# Designing a minibinder against a SnoaL-like protein

The target was a SnoaL-like domain-containing protein from Actinomycetes.

Target sequence: MNDSDAIVATALDYFEGWYDADLARVDRALHPQLAKRHAARVSGHDPGVTTKERLLELVRGGGGAEDKTQDPIEVAVVDIHHDIAAAVVRSAQYREYLHLLRTADGRWEIVNAFWQFTDPDQALPE

Starting minibinder: VSLRRLNRRIIYLYSVGDSTGDPAEIVRQARAVLAALRASKEDYPRQIALAEKLLDRAEERLRRAR

A model of the two together, with the target as the first chain:
Amino acid sequence: MNDSDAIVATALDYFEGWYDADLARVDRALHPQLAKRHAARVSGHDPGVTTKERLLELVRGGGGAEDKTQDPIEVAVVDIHHDIAAAVVRSAQYREYLHLLRTADGRWEIVNAFWQFTDPDQALPE
Amino acid sequence: VSLRRLNRRIIYLYSVGDSTGDPAEIVRQARAVLAALRASKEDYPRQIALAEKLLDRAEERLRRAR
Repeated sequence: MNDSDAIVATALDYFEGWYDADLARVDRALHPQLAKRHAARVSGHDPGVTTKERLLELVRGGGGAEDKTQDPIEVAVVDIHHDIAAAVVRSAQYREYLHLLRTADGRWEIVNAFWQFTDPDQALPE
Repeated sequence: VSLRRLNRRIIYLYSVGDSTGDPAEIVRQARAVLAALRASKEDYPRQIALAEKLLDRAEERLRRAR
């Protein structure tokens, strides 16, 4: 499997795992030191870091499964440089910019995710 | 209010609430989500558990900030 295909496989493990509540897929896609940052539309907040532990907690609770649709998940590999890569993932609910790190066994793991809802105002309180 | 909408609220609050969001605001919003989930005709134990964890952590942050 070439590097581009391996990066796509990791991105799909993350997004499909999220929507399917598949803890094992999400777990293997994410680096232990994941930093996931939300470009939130709430005034006065700096973006917080969602850790791997908190994201797996959401997966276990079915957070992604409630929004699952038949719409496609689109992955675009932007650049690959030895052990680092950048990718964009688009789904019905999310736009995410990923940085990935090659593992010792030739897989890729997500170390940074920078994201926003596709409609950023729909998550705001009334 | 639909389950989908409350679930997206939980996802949002997880993304801003753990270390840098205003804990008083997170408490208020988490309590509102919990009240809505508990008032629902359906039982949503997984979403309630997520919102309770979120609330507990935000309340602890609020106590430490005082």

Every structure and outcome here came from computational prediction, and none was measured at the bench.

## Trial 1: T20W/D22S/R57Q

We began with T20W/D22S/R57Q, a large predicted loss against the starting design. In the binder's loop, T20 had hydrogen-bonded to the backbone of target D46; tryptophan rested on target V42 instead, while S22 lost the link to target H45. On helix 3, Q57 traded a salt bridge with target E57 for a hydrogen bond to target R54.

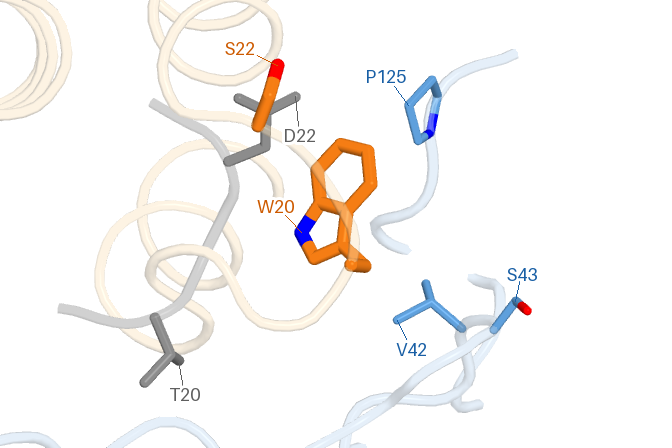
T20W and D22S near target V42, S43 and P125, with the old binder laid onto the new pose (old side chains gray, new orange, target blue). In every panel, a dashed line is a polar contact in that particular model; only those that persist from model to model count as bonds in the text.

## Trial 2: Y14F/S15T/L50V

Y14F/S15T/L50V was predicted to diminish binding sharply. These look like gentle mutations, yet the binder could no longer be placed reliably. Phenylalanine lacks the hydroxyl that Y14, on helix 1, offered target E57. Threonine adds a branch beside target H38, and valine shortens the side chain that lay against target E57, L58 and G61.

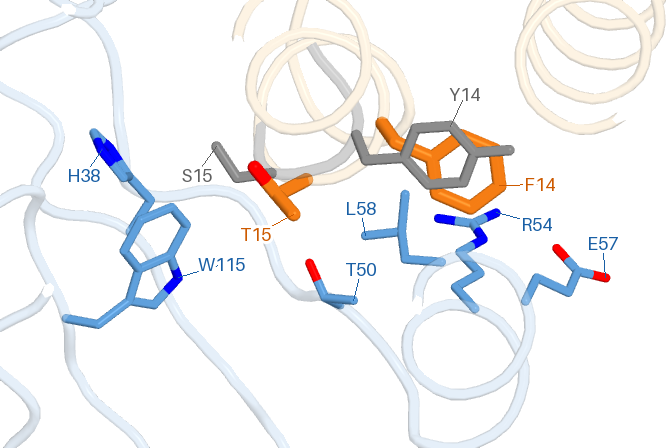
S15T and Y14F with target H38, T50, R54, E57, L58 and W115.

## Trial 3: D22L/R46F/L50F

D22L/R46F/L50F was expected to hurt badly, and again no dependable complex emerged. Binder R46 and L50 had both leaned on target G61, so rigid rings may have fitted poorly that close to the target's backbone. The loop also lost a charge at D22.

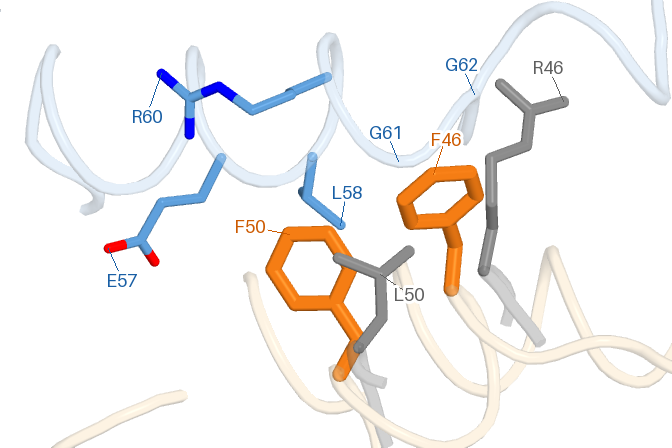
L50F and R46F beside target E57, L58, R60, G61 and G62.

## Trial 4: V16I/G21P/Q47K

V16I/G21P/Q47K gave a predicted gain and became the running best. The longer I16 reached target G48, and K47 formed a salt bridge with target E66 where glutamine had only grazed the surface. P21 hardly met the target, though proline may have stiffened the loop. Binder S15 and S19 gained hydrogen bonds to the backbone of target V49, while T20 let go. We could not credit any one mutation.

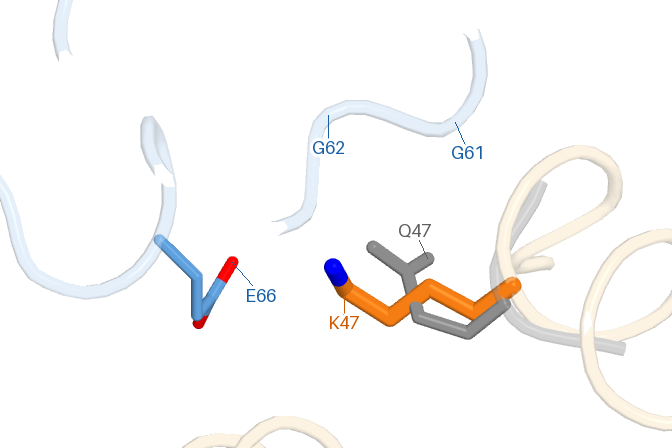
Q47K with target G61, G62 and E66.

## Trial 5: Y12F/Y14M/K53R

Against this new running best, Y12F/Y14M/K53R was a large predicted loss, with no trustworthy binding position. Binder Y12 had lain against target H38 and V42, and Y14 across target R54, E57 and L58. Both hydroxyls went, along with the ring at 14. Binder K53 had only brushed target E57, so I would suspect the tyrosine mutations first.

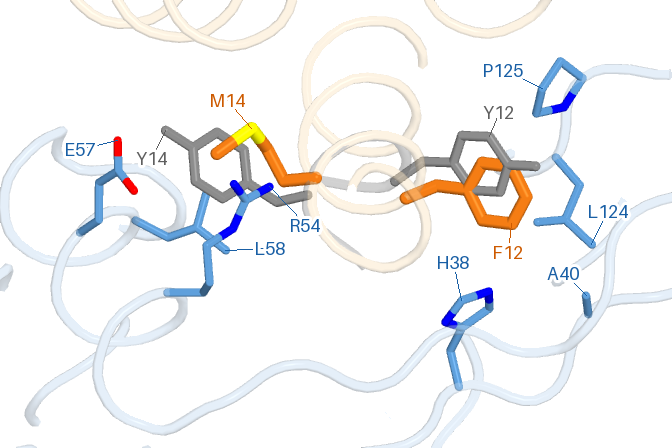
Y12F and Y14M among target H38, A40, R54, E57, L58, L124 and P125.

## Trial 6: I10V/D18S/S19A

I10V/D18S/S19A was predicted to diminish binding greatly. Binder position 10 skimmed target L58 before and after, so look at the loop. Neutral S18 gave up the salt bridge to target R54, and A19, lacking a hydroxyl, lost the bond to the backbone of target V49. Those polar anchors had plausibly held the loop down.

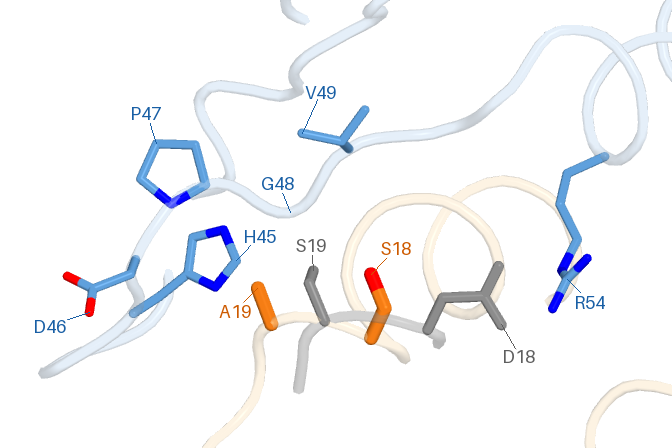
S19A and D18S near target H45, D46, P47, G48, V49 and R54.

## Trial 7: Y14L/I16L/T20S

With Y14L/I16L/T20S came a steep predicted loss. Binder L14 still touched target L58 but could not hydrogen-bond to target E57. L16 moved from target G48 to P47, and position 20 stayed unengaged. The whole binder shifted, and the start of helix 1 lost contacts with target G63, E66 and D67, despite making others nearby.

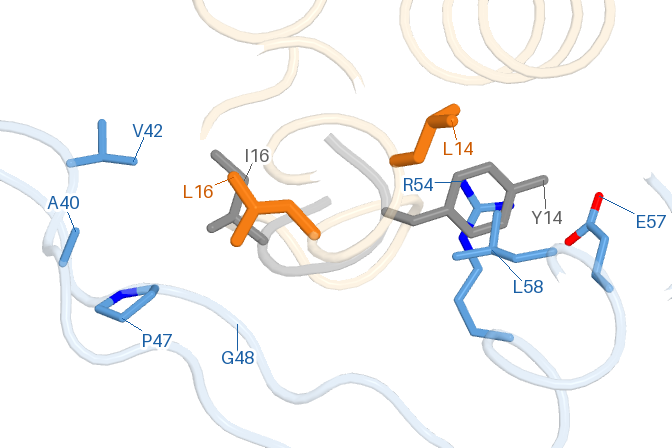
Y14L and I16L with target A40, V42, P47, G48, R54, E57 and L58.

## Trial 8: R8I/K47W/L50I

R8I/K47W/L50I was expected to hurt considerably. Binder I8 lay against target F117, Q122 and A123, and W47 against target W18, G63 and E66. But R8's hydrogen bond to target Q122 and K47's salt bridge were gone, I50 no longer reached target E57, and binder N7 left target G63. The added hydrophobic contact apparently did not compensate.

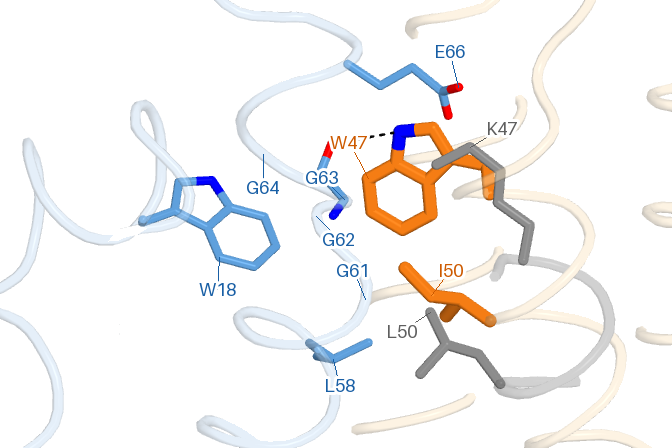
K47W and L50I beside target W18, L58, G61, G62, G63, G64 and E66.

## Trial 9: R4K/Y12S/S15K

R4K/Y12S/S15K brought a large predicted loss and left the binder's placement uncertain. K4 kept the charge that had paired with target D67, but S12 removed a ring from beside target H38. Meanwhile, K15 put a long, charged side chain where a small serine had nestled against target H38 and W115, probably an awkward fit.

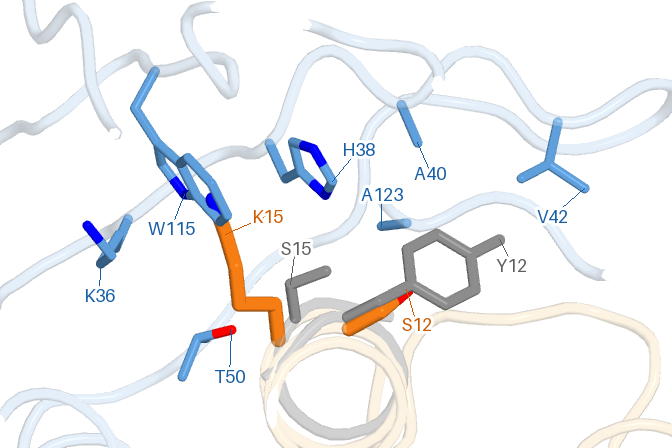
S15K and Y12S, laid onto the earlier design's pose, with target K36, H38, A40, V42, T50, W115 and A123.

## Trial 10: R4E/Y14I/R57K

R4E/Y14I/R57K was predicted to diminish binding severely. Reversing the charge at binder position 4 broke the salt bridge with target D67. I14 kept only target L58 of the tyrosine's partners. And K57 lost the salt bridge to target E57 while remaining near the positive target R54, presumably keeping the repulsion without the reward.

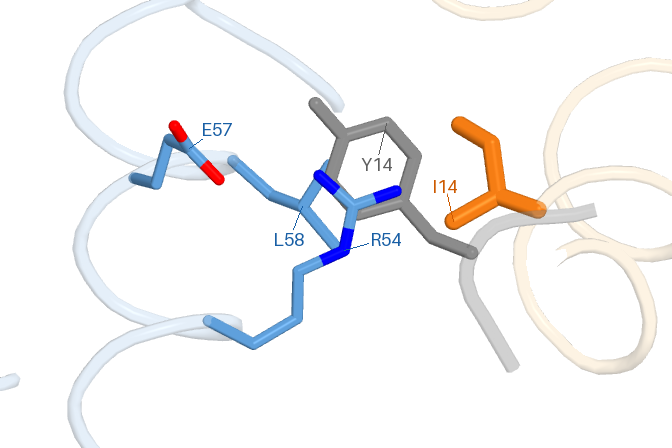
Y14I with target R54, E57 and L58.

## Trial 11: R5K/R8N/S15F

R5K/R8N/S15F was also expected to hurt a great deal. On helix 1, K5 reached target Q122 and L124, while N8 exchanged a hydrogen bond to Q122 for contact with target F117 and A123. F15 spread across target K36, T50, L58 and W115 but abandoned H38. Its bulk may have displaced the helix, since binder L3, R4 and N7 all lost contacts.

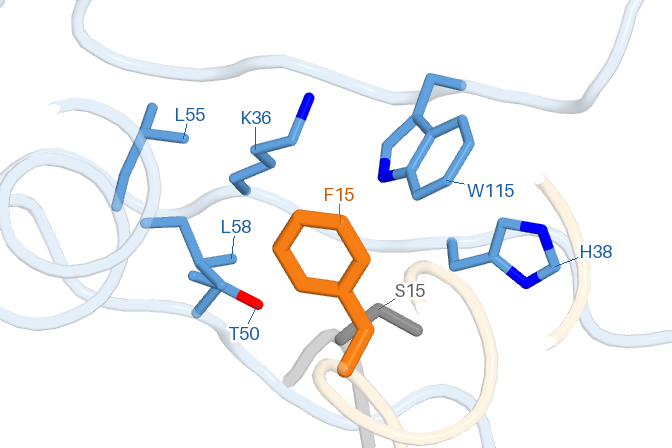
S15F among target K36, H38, T50, L55, L58 and W115.

## Trial 12: I10M/L50K/K53I

For I10M/L50K/K53I, the predicted loss was large, and no convincing complex formed. Binder I10 and K53 had been marginal at the interface. L50, however, had covered target L58 and G61, and burying a lysine's charge there would likely be costly.

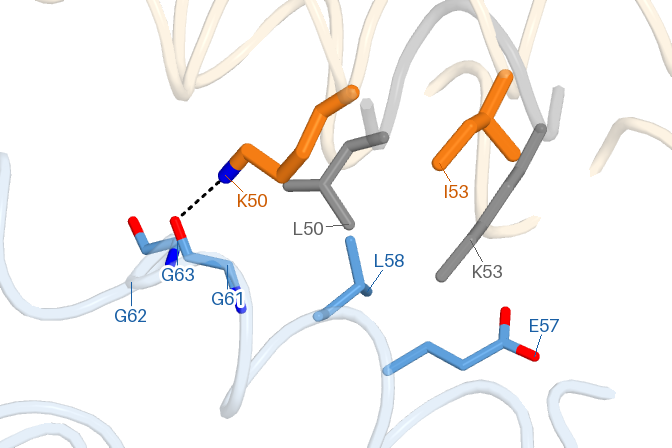
L50K and K53I near target E57, L58, G61, G62 and G63.

## Trial 13: R9H/Q29R/L50F

R9H/Q29R/L50F was predicted to diminish binding heavily, again without a settled position. Histidine is shorter than binder R9, which had bonded to the backbone of target L124 and rested on P125. Q29, on helix 2, had only skimmed that proline. Notice that L50F had accompanied the same result in trial 3, casting suspicion on that ring.

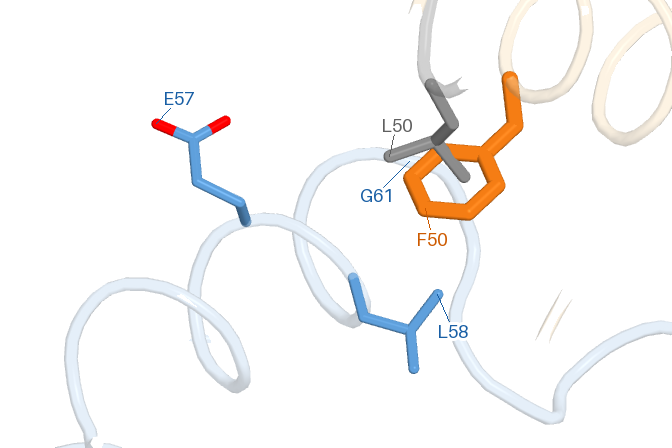
L50F against target E57, L58 and G61.

## Trial 14: R5N/N7K/I11Y

R5N/N7K/I11Y was expected to hurt substantially, and its docking was unreliable. Binder R5 had been peripheral, but N7 had hydrogen-bonded to the backbone of target G63, and I11 had sat against target W18 and F117. A long lysine and a bulky tyrosine may have overfilled those spaces.

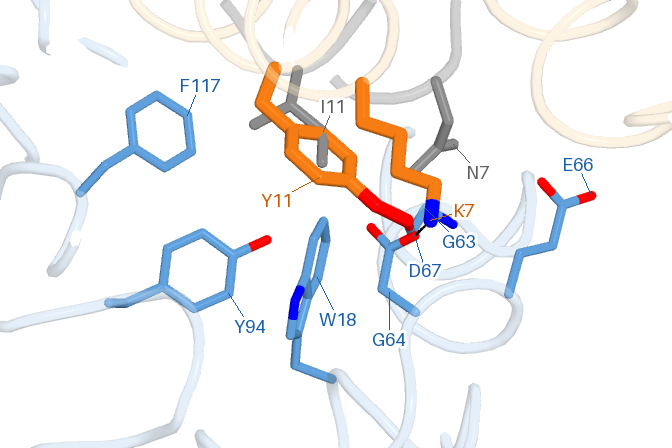
I11Y and N7K with target W18, G63, G64, E66, D67, Y94 and F117.

## Trial 15: N7F/L50I/R57V

N7F/L50I/R57V meant another major predicted loss. Binder F7 and V57, unable to make the polar bonds of their predecessors, found no stable partners, and I50 retained only target G61. The binder moved, pulling its I11 off target W18.

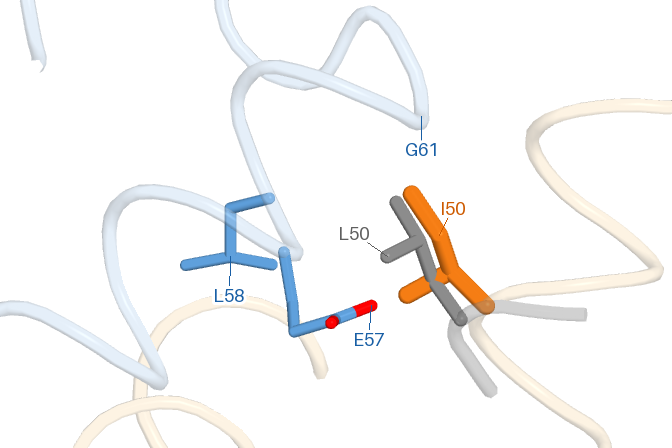
L50I beside target E57, L58 and G61.

## Trial 16: Y14L/S15N/R57W

Y14L/S15N/R57W was predicted to diminish binding strongly. Much of the packing survived: binder L14 and W57 touched target R54, and N15 touched target H38 and W115. Yet positions 14 and 57 both lost their bonds to target E57, and 15 lost its hydrogen bonds. Packing alone seemed insufficient here.

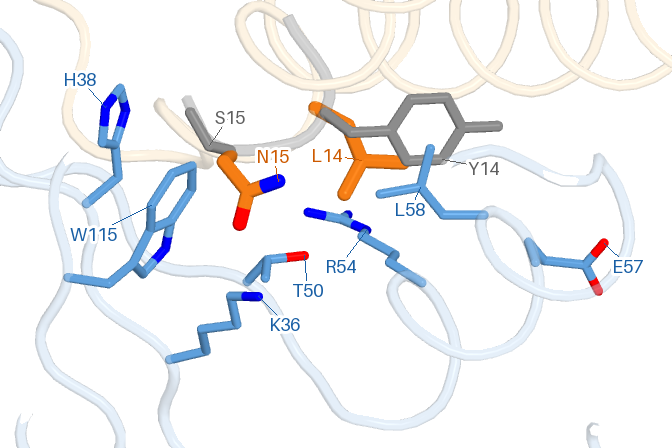
S15N and Y14L with target K36, H38, T50, R54, E57, L58 and W115.

## Trial 17: I16T/D18S/K53R

I16T/D18S/K53R produced a large predicted loss. Binder R53 gained a salt bridge to target E57, but the smaller T16 only grazed target G48, and S18 dropped the salt bridge to target R54. That echoed trial 6, suggesting that the aspartate mattered.

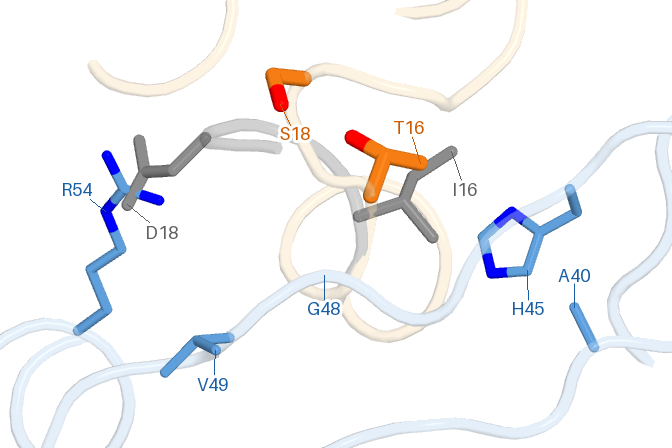
I16T and D18S near target A40, H45, G48, V49 and R54.

## Trial 18: R5E/Y12L/E25K

R5E/Y12L/E25K was predicted to boost binding and became the running best. Binder E5 and K25 made little or no contact. L12 kept target H38 and exchanged V42 for F117 and L124, while binder R8, I11 and L13 gained packing on target F117, W115 and L124, respectively. Binder S15 lost its hydrogen bonds, so those were apparently dispensable. Leucine may have seated the helix more snugly, though it was never tested alone.

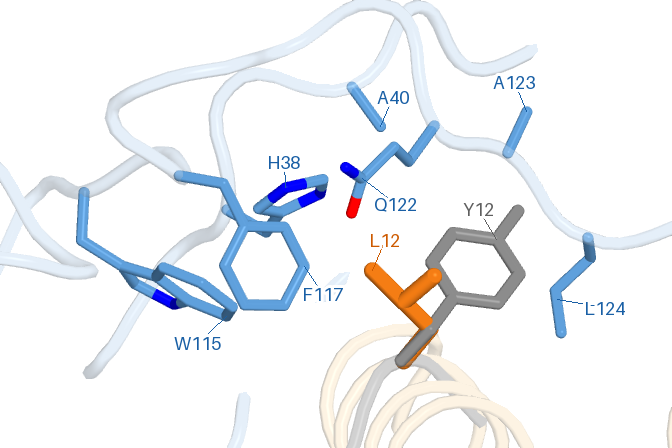
Y12L among target H38, A40, W115, F117, Q122, A123 and L124.

## What the target wants

The best design overall came from trial 18, carrying V16I/G21P/Q47K and R5E/Y12L/E25K. It was a predicted gain over the start, with a confidently modelled interface.

Final minibinder: VSLRELNRRIILLYSIGDSTPDPAKIVRQARAVLAALRASKEDYPRKIALAEKLLDRAEERLRRAR

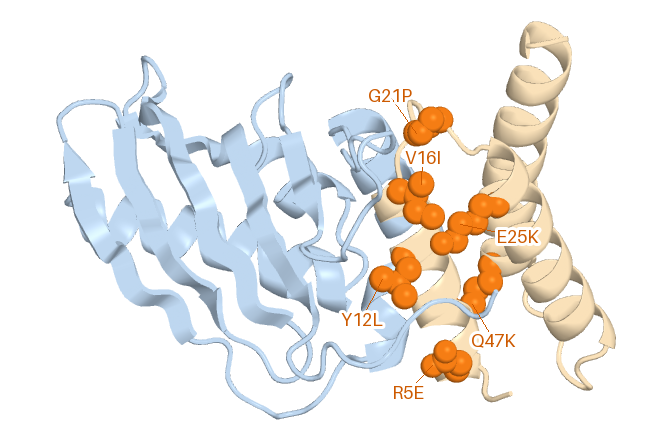
The final complex, with the target pale blue, the binder pale orange and side chains that differ from the start as orange spheres.

So what did the predictions favor? With mutations always grouped, these preferences remain inferences. Helix 1 carried most of the interface, with aliphatic I11, L12 and L13 against target W18, H38, W115, F117 and L124. Binder Y14 offered a ring to target R54 and L58 and a hydroxyl to E57, beside a small S15 and an I16 bonded to the backbone of target G48. On helix 3, leucine at 50 suited target L58 and G61.

Around that core, the predictions favored polar partners: binder R4 for target D67, N7 for G63, R8 for Q122, D18 for R54 and R57 for E57. Binder K47 stayed, but its salt bridge was absent from the final model.

They disfavored enlarging binder positions 7, 11 or 15, removing the charge at 18, and trading polar anchors for hydrophobic bulk. Above all, every variant that replaced Y14 or L50, however conservatively, was a large predicted loss.